Q: Which surface of the target does the binder cover?

A: The target is a type II toxin-antitoxin system RelE/ParE family toxin from Myxococcia. The binder, an antibody Fv, covers a strand near its N-terminus, the following helix, part of a second helix and two strands near the C-terminus.

Q: Here is the target sequence: MNPDAVEFTTSARVELDETLEYIAARNPDAATRLRVAIGATLATLAAPHPRVDGPTARLSTGIPCRQRFVHPVTLYYDRAPGLVLVLHVWHHAREPIAR

And here is the starting design: VH: QVQLVQSGAEVKKPGSSVKVSCKASGGTLSGGEIGWVRQAPGQGLEWVGSVFPFLGAANYARKFQGRVTITADKSSNIAYMELTSLRFEDTAVYYCARVRNGVDPETGELLGLAMDVWGQGTTVTVSS VL: QSALTQPPSASGSPGQSVTISCTGTYNDIGSGNYVSWYQQHAGKVPKLMIFEVSKRPSGVPDRFSGSKSGNTASLTVSGLQAEDEADYYCSSLDTKTLRFVFGGGTKLTVL

Numbering runs sequentially along each chain, without an antibody scheme. Where do the answers come from?

A: Structures and outcomes alike are computed, not measured, with each effect drawn from a comparison of predicted interfaces. Each variant is built on and compared with the current lead, initially the starting design.

Q: How would heavy-chain F52I with light-chain Y34K/L98Q change engagement with the target?

A: Predicted engagement is about unchanged. Heavy-chain I52 trades target L85 for T9. Light-chain K34 loses the tyrosine's packing and its hydrogen bond to target D17, while light-chain Q98 gives up target T10 and V14 but hydrogen-bonds to S11. Gains elsewhere, including a hydrogen bond from light-chain Y26 to target E21, may compensate.

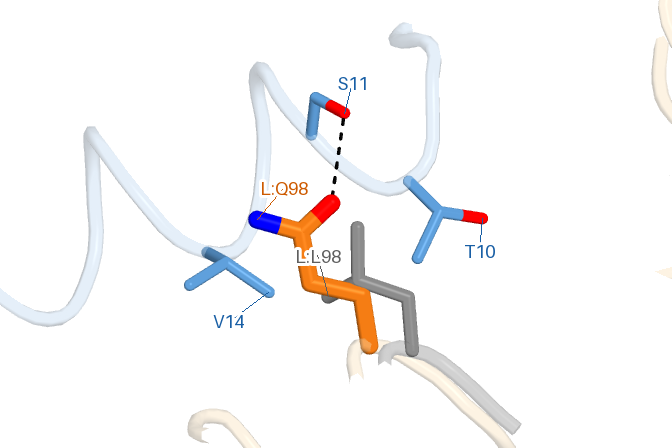
Light-chain L98Q is shown with the old side chain gray, the new one orange, and target T10, S11 and V14 blue. These views use one predicted model apiece and draw its polar contacts as dashes; the text goes by what most predictions agree on, which may be fewer bonds.

Q: Would heavy-chain N101F/G108K/G112E be a stronger or a weaker candidate?

A: Far weaker, the prediction suggests. In the current lead, heavy-chain N101 hydrogen-bonds to target R13 and the F8 backbone, and the two glycines graze target G39 and R13. The variant has no reliable placement, so contacts cannot show which substitution is responsible.

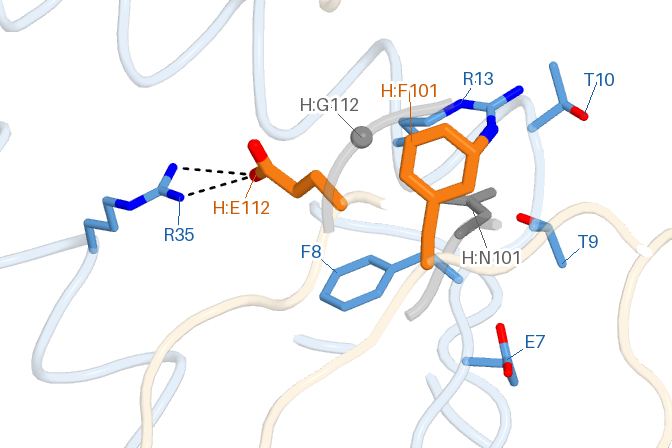
Heavy-chain N101F/G112E is shown with target F8, R13 and R35.

Q: Does heavy-chain S30N weaken or strengthen the association?

A: Neither, as modelled. The serine brushes target L83, and the asparagine brushes both P81 and L83, apparently too lightly to matter.

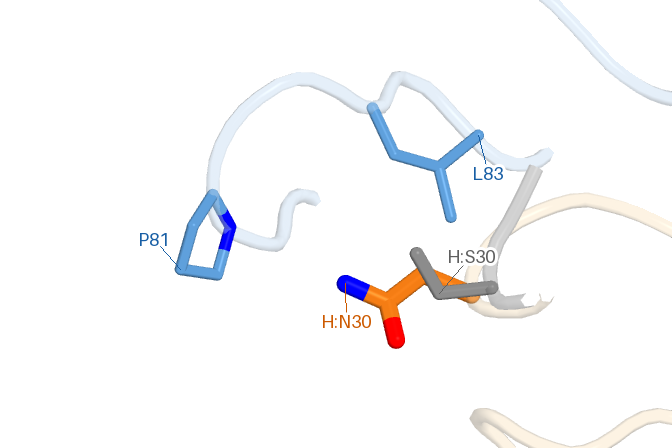
Heavy-chain S30N appears beside target P81 and L83.

Q: How would heavy-chain S30I/N101K with light-chain E52Y change engagement?

A: Computed engagement stays about level. Heavy-chain K101 loses the hydrogen bonds to target F8, but its backbone bonds to target E7 and R13, and it lies against F8, T9 and T10. Light-chain Y52 forfeits the salt bridge to target R13, and heavy-chain I30 remains peripheral. The new contacts may offset the losses.

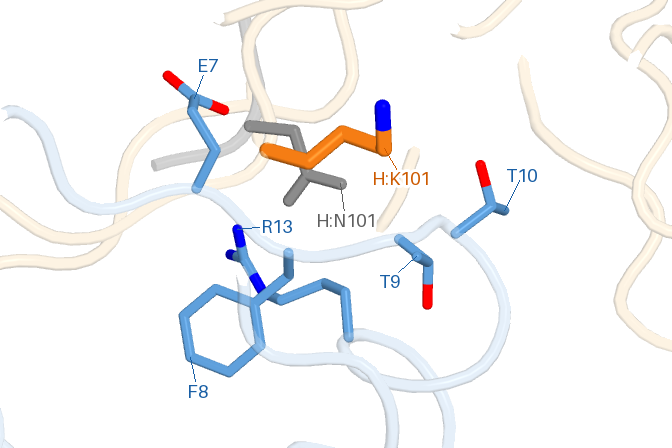
Heavy-chain N101K is shown with target E7, F8, T9, T10 and R13.

Q: Would heavy-chain G112W make a stronger or a weaker candidate?

A: It seems equivalent in the prediction. This CDR-H3 tryptophan rests against target R13, which the glycine only skims, so there appears to be room for bulk but little reward.

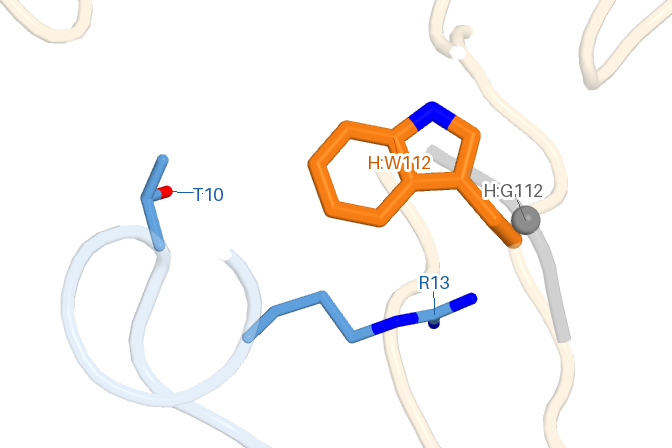
Heavy-chain G112W appears with target T10 and R13.

Q: Does heavy-chain G102A with light-chain S31T/Y34V weaken or strengthen the association?

A: It greatly weakens the predicted association, leaving no dependable pose. Valine cannot make the hydrogen bond from light-chain Y34 to target D17, and a methyl group at heavy-chain 102 might crowd the target strand at V6 to F8. Light-chain S31 only grazes target E21 beforehand. The individual effects cannot be separated.

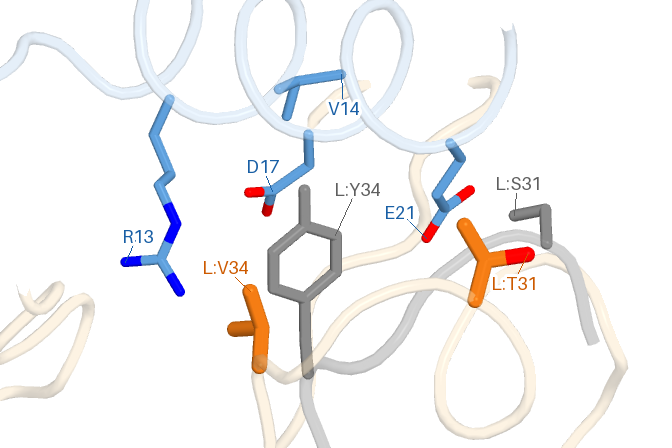
Light-chain S31T/Y34V is shown with target V14, D17 and E21.

Q: How would light-chain T95R change engagement?

A: It leaves modelled engagement much the same. The CDR-L3 threonine hardly reaches target V14, whereas arginine lies against V14 and E18 and forms a salt bridge with E21. The cost of desolvating and ordering the arginine may cancel that gain.

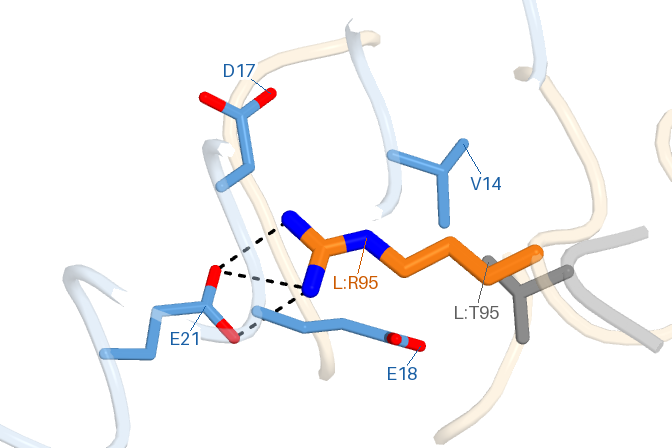
Light-chain T95R appears with target V14, E18 and E21.

Q: Would heavy-chain N101Q be a stronger or a weaker candidate?

A: Weaker, by prediction. The asparagine's hydrogen bonds to target F8 and R13 give way to an uncertain pose. Glutamine carries the same amide one carbon farther out, which may spoil the geometry, though length alone is no explanation, since lysine is tolerated in an earlier combination.

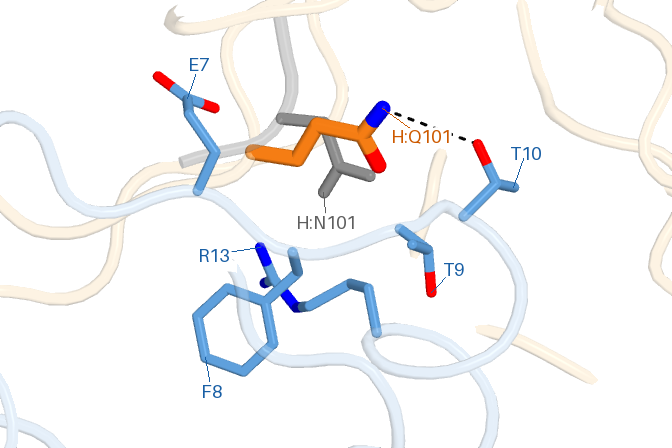
Heavy-chain N101Q is shown with target F8 and R13.

Q: Does heavy-chain S30Y/E33N/F52L weaken or strengthen the association?

A: It is predicted to weaken it sharply. In the current lead, heavy-chain E33 hydrogen-bonds to target T10, heavy-chain F52 meets target L85, and heavy-chain S30 is peripheral. The shorter asparagine might miss T10, but without a trustworthy pose that is conjecture.

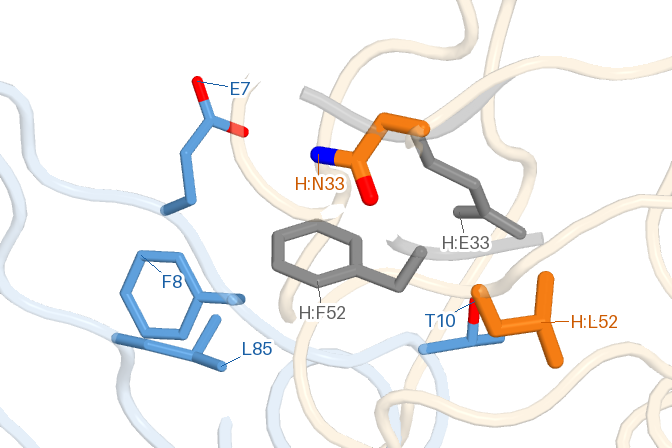
Heavy-chain E33N/F52L is laid onto the current lead's pose, with target F8, T10 and L85.

Q: How would heavy-chain P105V change engagement?

A: It greatly strengthens predicted engagement and becomes the current lead. The CDR-H3 proline has no steady contact, while valine nestles against target P3, V6 and A46, a nonpolar patch suited to a small branched side chain. Heavy-chain V103 also gains target L42 and heavy-chain L110 gains target R35, although heavy-chain N101 loses its packing against target F8. Removing the proline may let the loop settle closer.

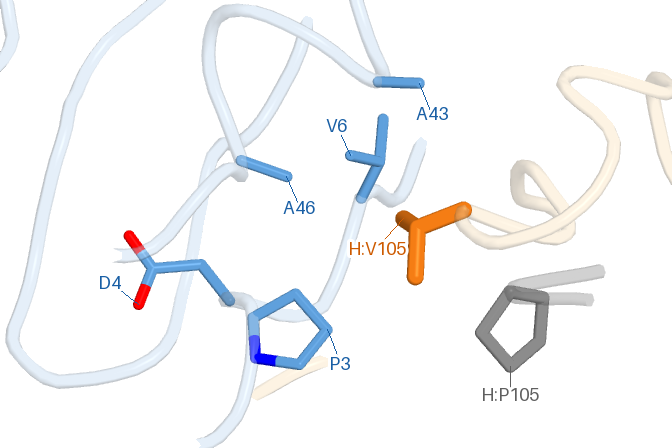
Heavy-chain P105V appears with target P3, V6 and A46.

Q: Would heavy-chain G102N with light-chain Y34W/E52D be stronger or weaker?

A: Much weaker, as computed. Light-chain W34 lies against target R13, V14 and D17 but loses the hydrogen bond to D17. Heavy-chain N102 presses on target E7, which glycine only brushes, and light-chain D52 scarcely reaches target R13. Heavy-chain F52 and F54 lose target F8 and L83 respectively, suggesting a wider disturbance that cannot be assigned to one substitution.

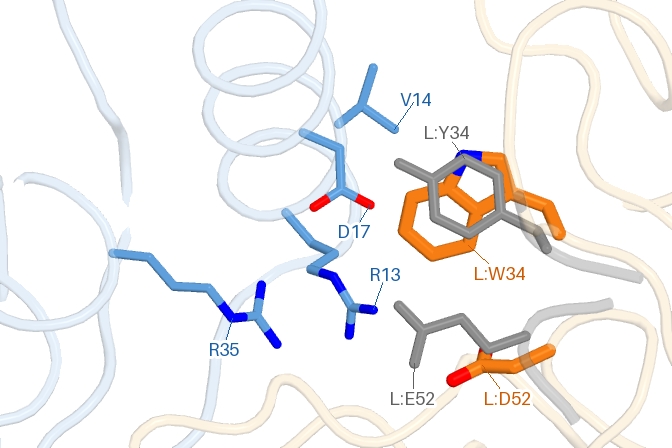
Light-chain Y34W/E52D is shown with target R13, V14, D17 and R35.

Q: Does heavy-chain S30N/F54Y with light-chain G32L weaken or strengthen the association?

A: It strengthens the modelled association, and all three join heavy-chain P105V in the current lead. Heavy-chain Y54 keeps the ring's packing against target D78, A80, L83 and L85 and adds a hydrogen bond to D78. Light-chain L32 covers target D17, E18 and E21, where glycine has no steady contact. Either could explain the gain, while heavy-chain N30 still touches only lightly.

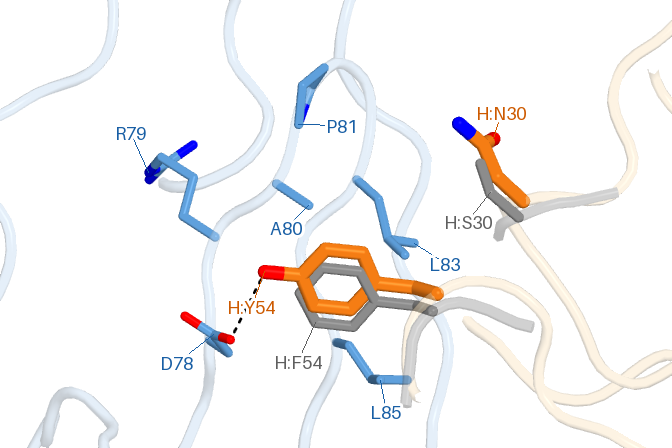
Heavy-chain S30N/F54Y appears with target D78, A80, L83 and L85.

Q: How would heavy-chain F52L/G108E/L111I change engagement?

A: Little change is expected. Heavy-chain L52 swaps target F8 for L85, heavy-chain E108 settles against target A40 and A43, and heavy-chain I111 keeps the backbone hydrogen bond to target R13. Light-chain E52 gains a salt bridge to that arginine, but heavy-chain V103 and V105 lose some packing, perhaps evening things out.

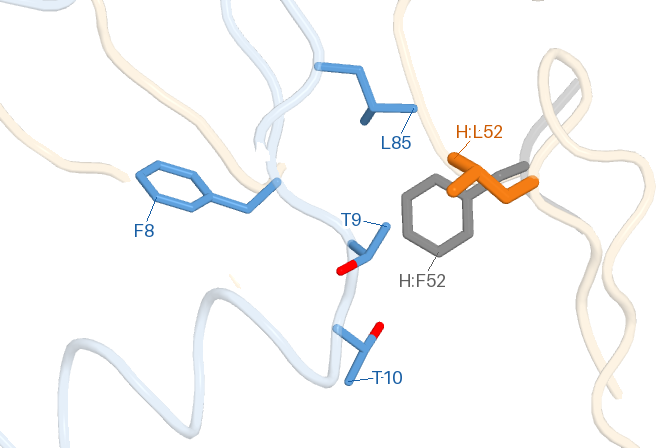
Heavy-chain F52L is shown with target F8, T9 and L85.

Q: Would heavy-chain P53R/G108E/L111I be a stronger or a weaker candidate?

A: Neither, the prediction suggests. Heavy-chain 53 makes no lasting contact as proline or arginine, and the other two substitutions behave as before. The light-chain E52 salt bridge appears again, while heavy-chain V105 loses target V6 and A46.

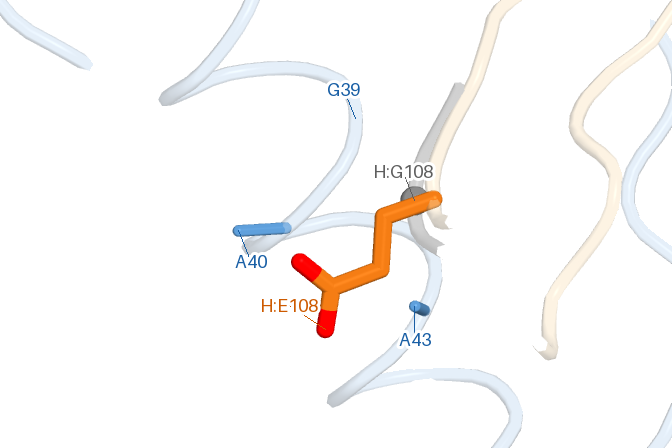
Heavy-chain G108E appears with target G39, A40 and A43.

Q: Does heavy-chain Y54M/N101V/E106H weaken or strengthen the association?

A: It severely weakens the computed association. Heavy-chain M54 loses the hydrogen bond to target D78 and the packing against L83. Heavy-chain V101 keeps the backbone pairing with target F8 but loses the other hydrogen bonds to F8 and R13. Heavy-chain H106 loses a faint contact with target P3, and heavy-chain V105 slips off target P3 and A46. Any of these losses may contribute.

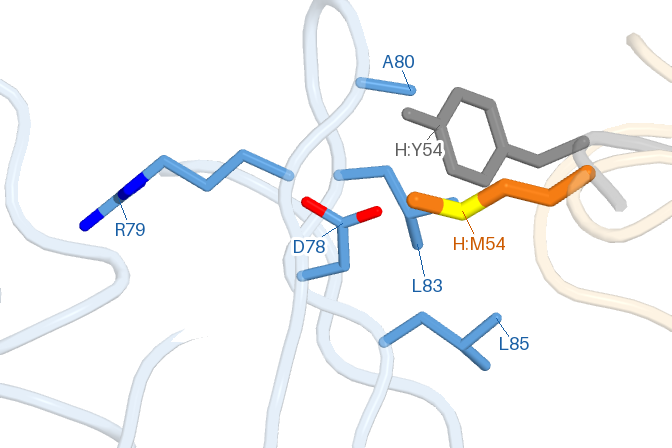
Heavy-chain Y54M is shown with target D78, L83 and L85.

Q: How would heavy-chain L111I alone change engagement?

A: Predicted engagement holds about steady, despite some added contacts elsewhere. Both residues hydrogen-bond to target R13 through the backbone, which probably explains why the side-chain swap matters little.

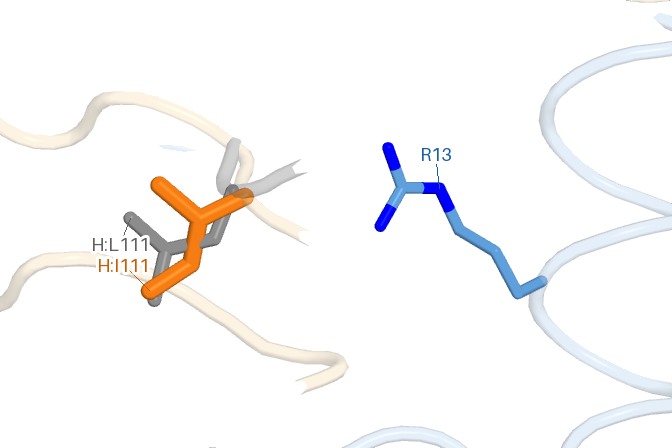
Heavy-chain L111I appears beside target R13.

Q: Would heavy-chain G108E alone be stronger or weaker?

A: It seems equivalent as modelled. Glutamate rests against target A40 and A43, which glycine only skims, but alanines offer its charge no partner. Heavy-chain V105 also loses target A46.

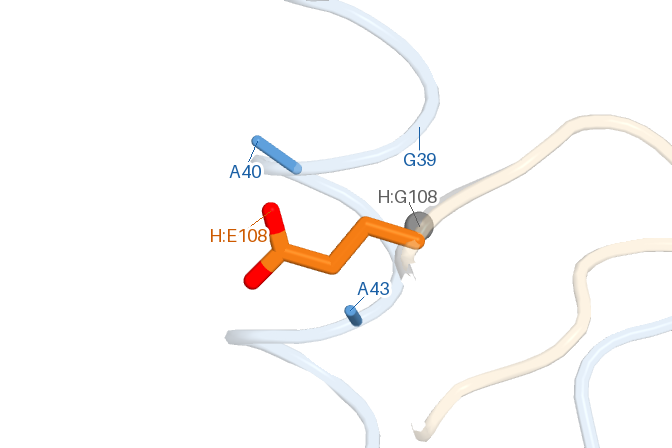
Heavy-chain G108E is shown with target G39, A40 and A43.

Q: Does heavy-chain F52L alone weaken or strengthen the association?

A: Neither, by prediction. Leucine keeps target T9 and exchanges F8 for L85, so an aromatic ring seems unnecessary. This points toward the other substitutions in heavy-chain S30Y/E33N/F52L as the cause of that loss, though that variant comes from an earlier lead.

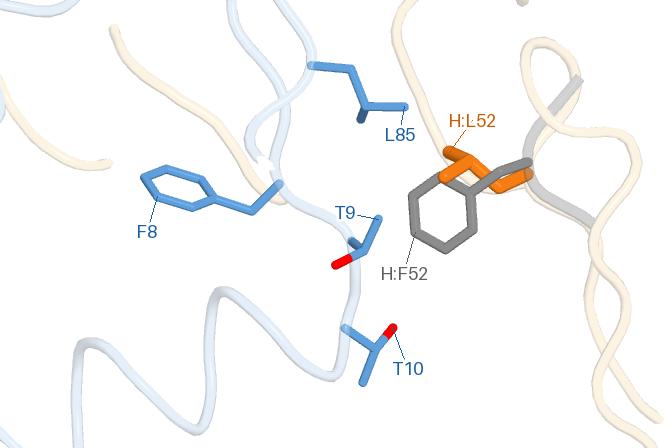
Heavy-chain F52L appears with target F8, T9, T10 and L85.

Q: Which design is best overall?

A: The one carrying heavy-chain S30N/F54Y/P105V and light-chain G32L, which is predicted to engage far better than the start, through a confidently modelled interface.

Its sequence is: VH: QVQLVQSGAEVKKPGSSVKVSCKASGGTLNGGEIGWVRQAPGQGLEWVGSVFPYLGAANYARKFQGRVTITADKSSNIAYMELTSLRFEDTAVYYCARVRNGVDVETGELLGLAMDVWGQGTTVTVSS VL: QSALTQPPSASGSPGQSVTISCTGTYNDIGSLNYVSWYQQHAGKVPKLMIFEVSKRPSGVPDRFSGSKSGNTASLTVSGLQAEDEADYYCSSLDTKTLRFVFGGGTKLTVL

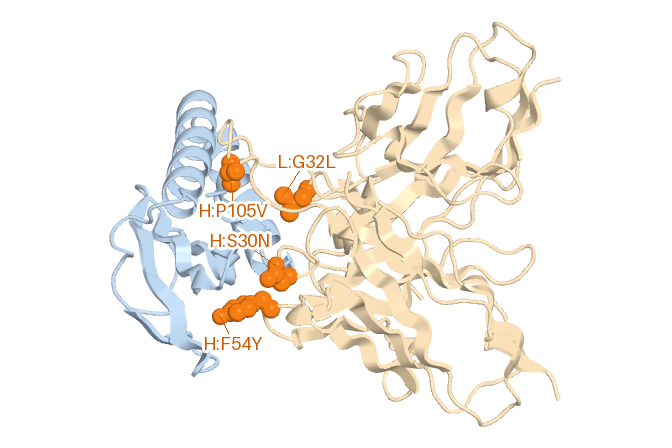
The whole final complex shows the target in pale blue, the binder in pale orange, and side chains that differ from the start as orange spheres.

Q: What does this target want from a binder?

A: The predictions favor a CDR-H3 that pairs with the target's first strand, backbone to backbone: heavy-chain N101 with target F8 and heavy-chain V103 with target V6, the asparagine also bonding to target R13. Nonpolar packing supports this, most clearly valine at heavy-chain 105 against target P3, V6 and A46, along with heavy-chain L110 against target F8 and L16.

On the flanks, they favor tyrosine at heavy-chain 54 near target D78 together with leucine at light-chain 32 on the first helix. Heavy-chain E33 and light-chain Y34 retain hydrogen bonds to target T10 and D17, and leucines at heavy-chain 55 and light-chain 93 and 98 add packing.

They disfavor glutamine at heavy-chain 101. Phenylalanine or valine there, replacing heavy-chain G102, heavy-chain E33N or Y54M, and valine or tryptophan at light-chain 34 all call for caution, though each appears only in combination. Extra contact from larger side chains at heavy-chain 108 or 112 or light-chain 95 brings no predicted benefit.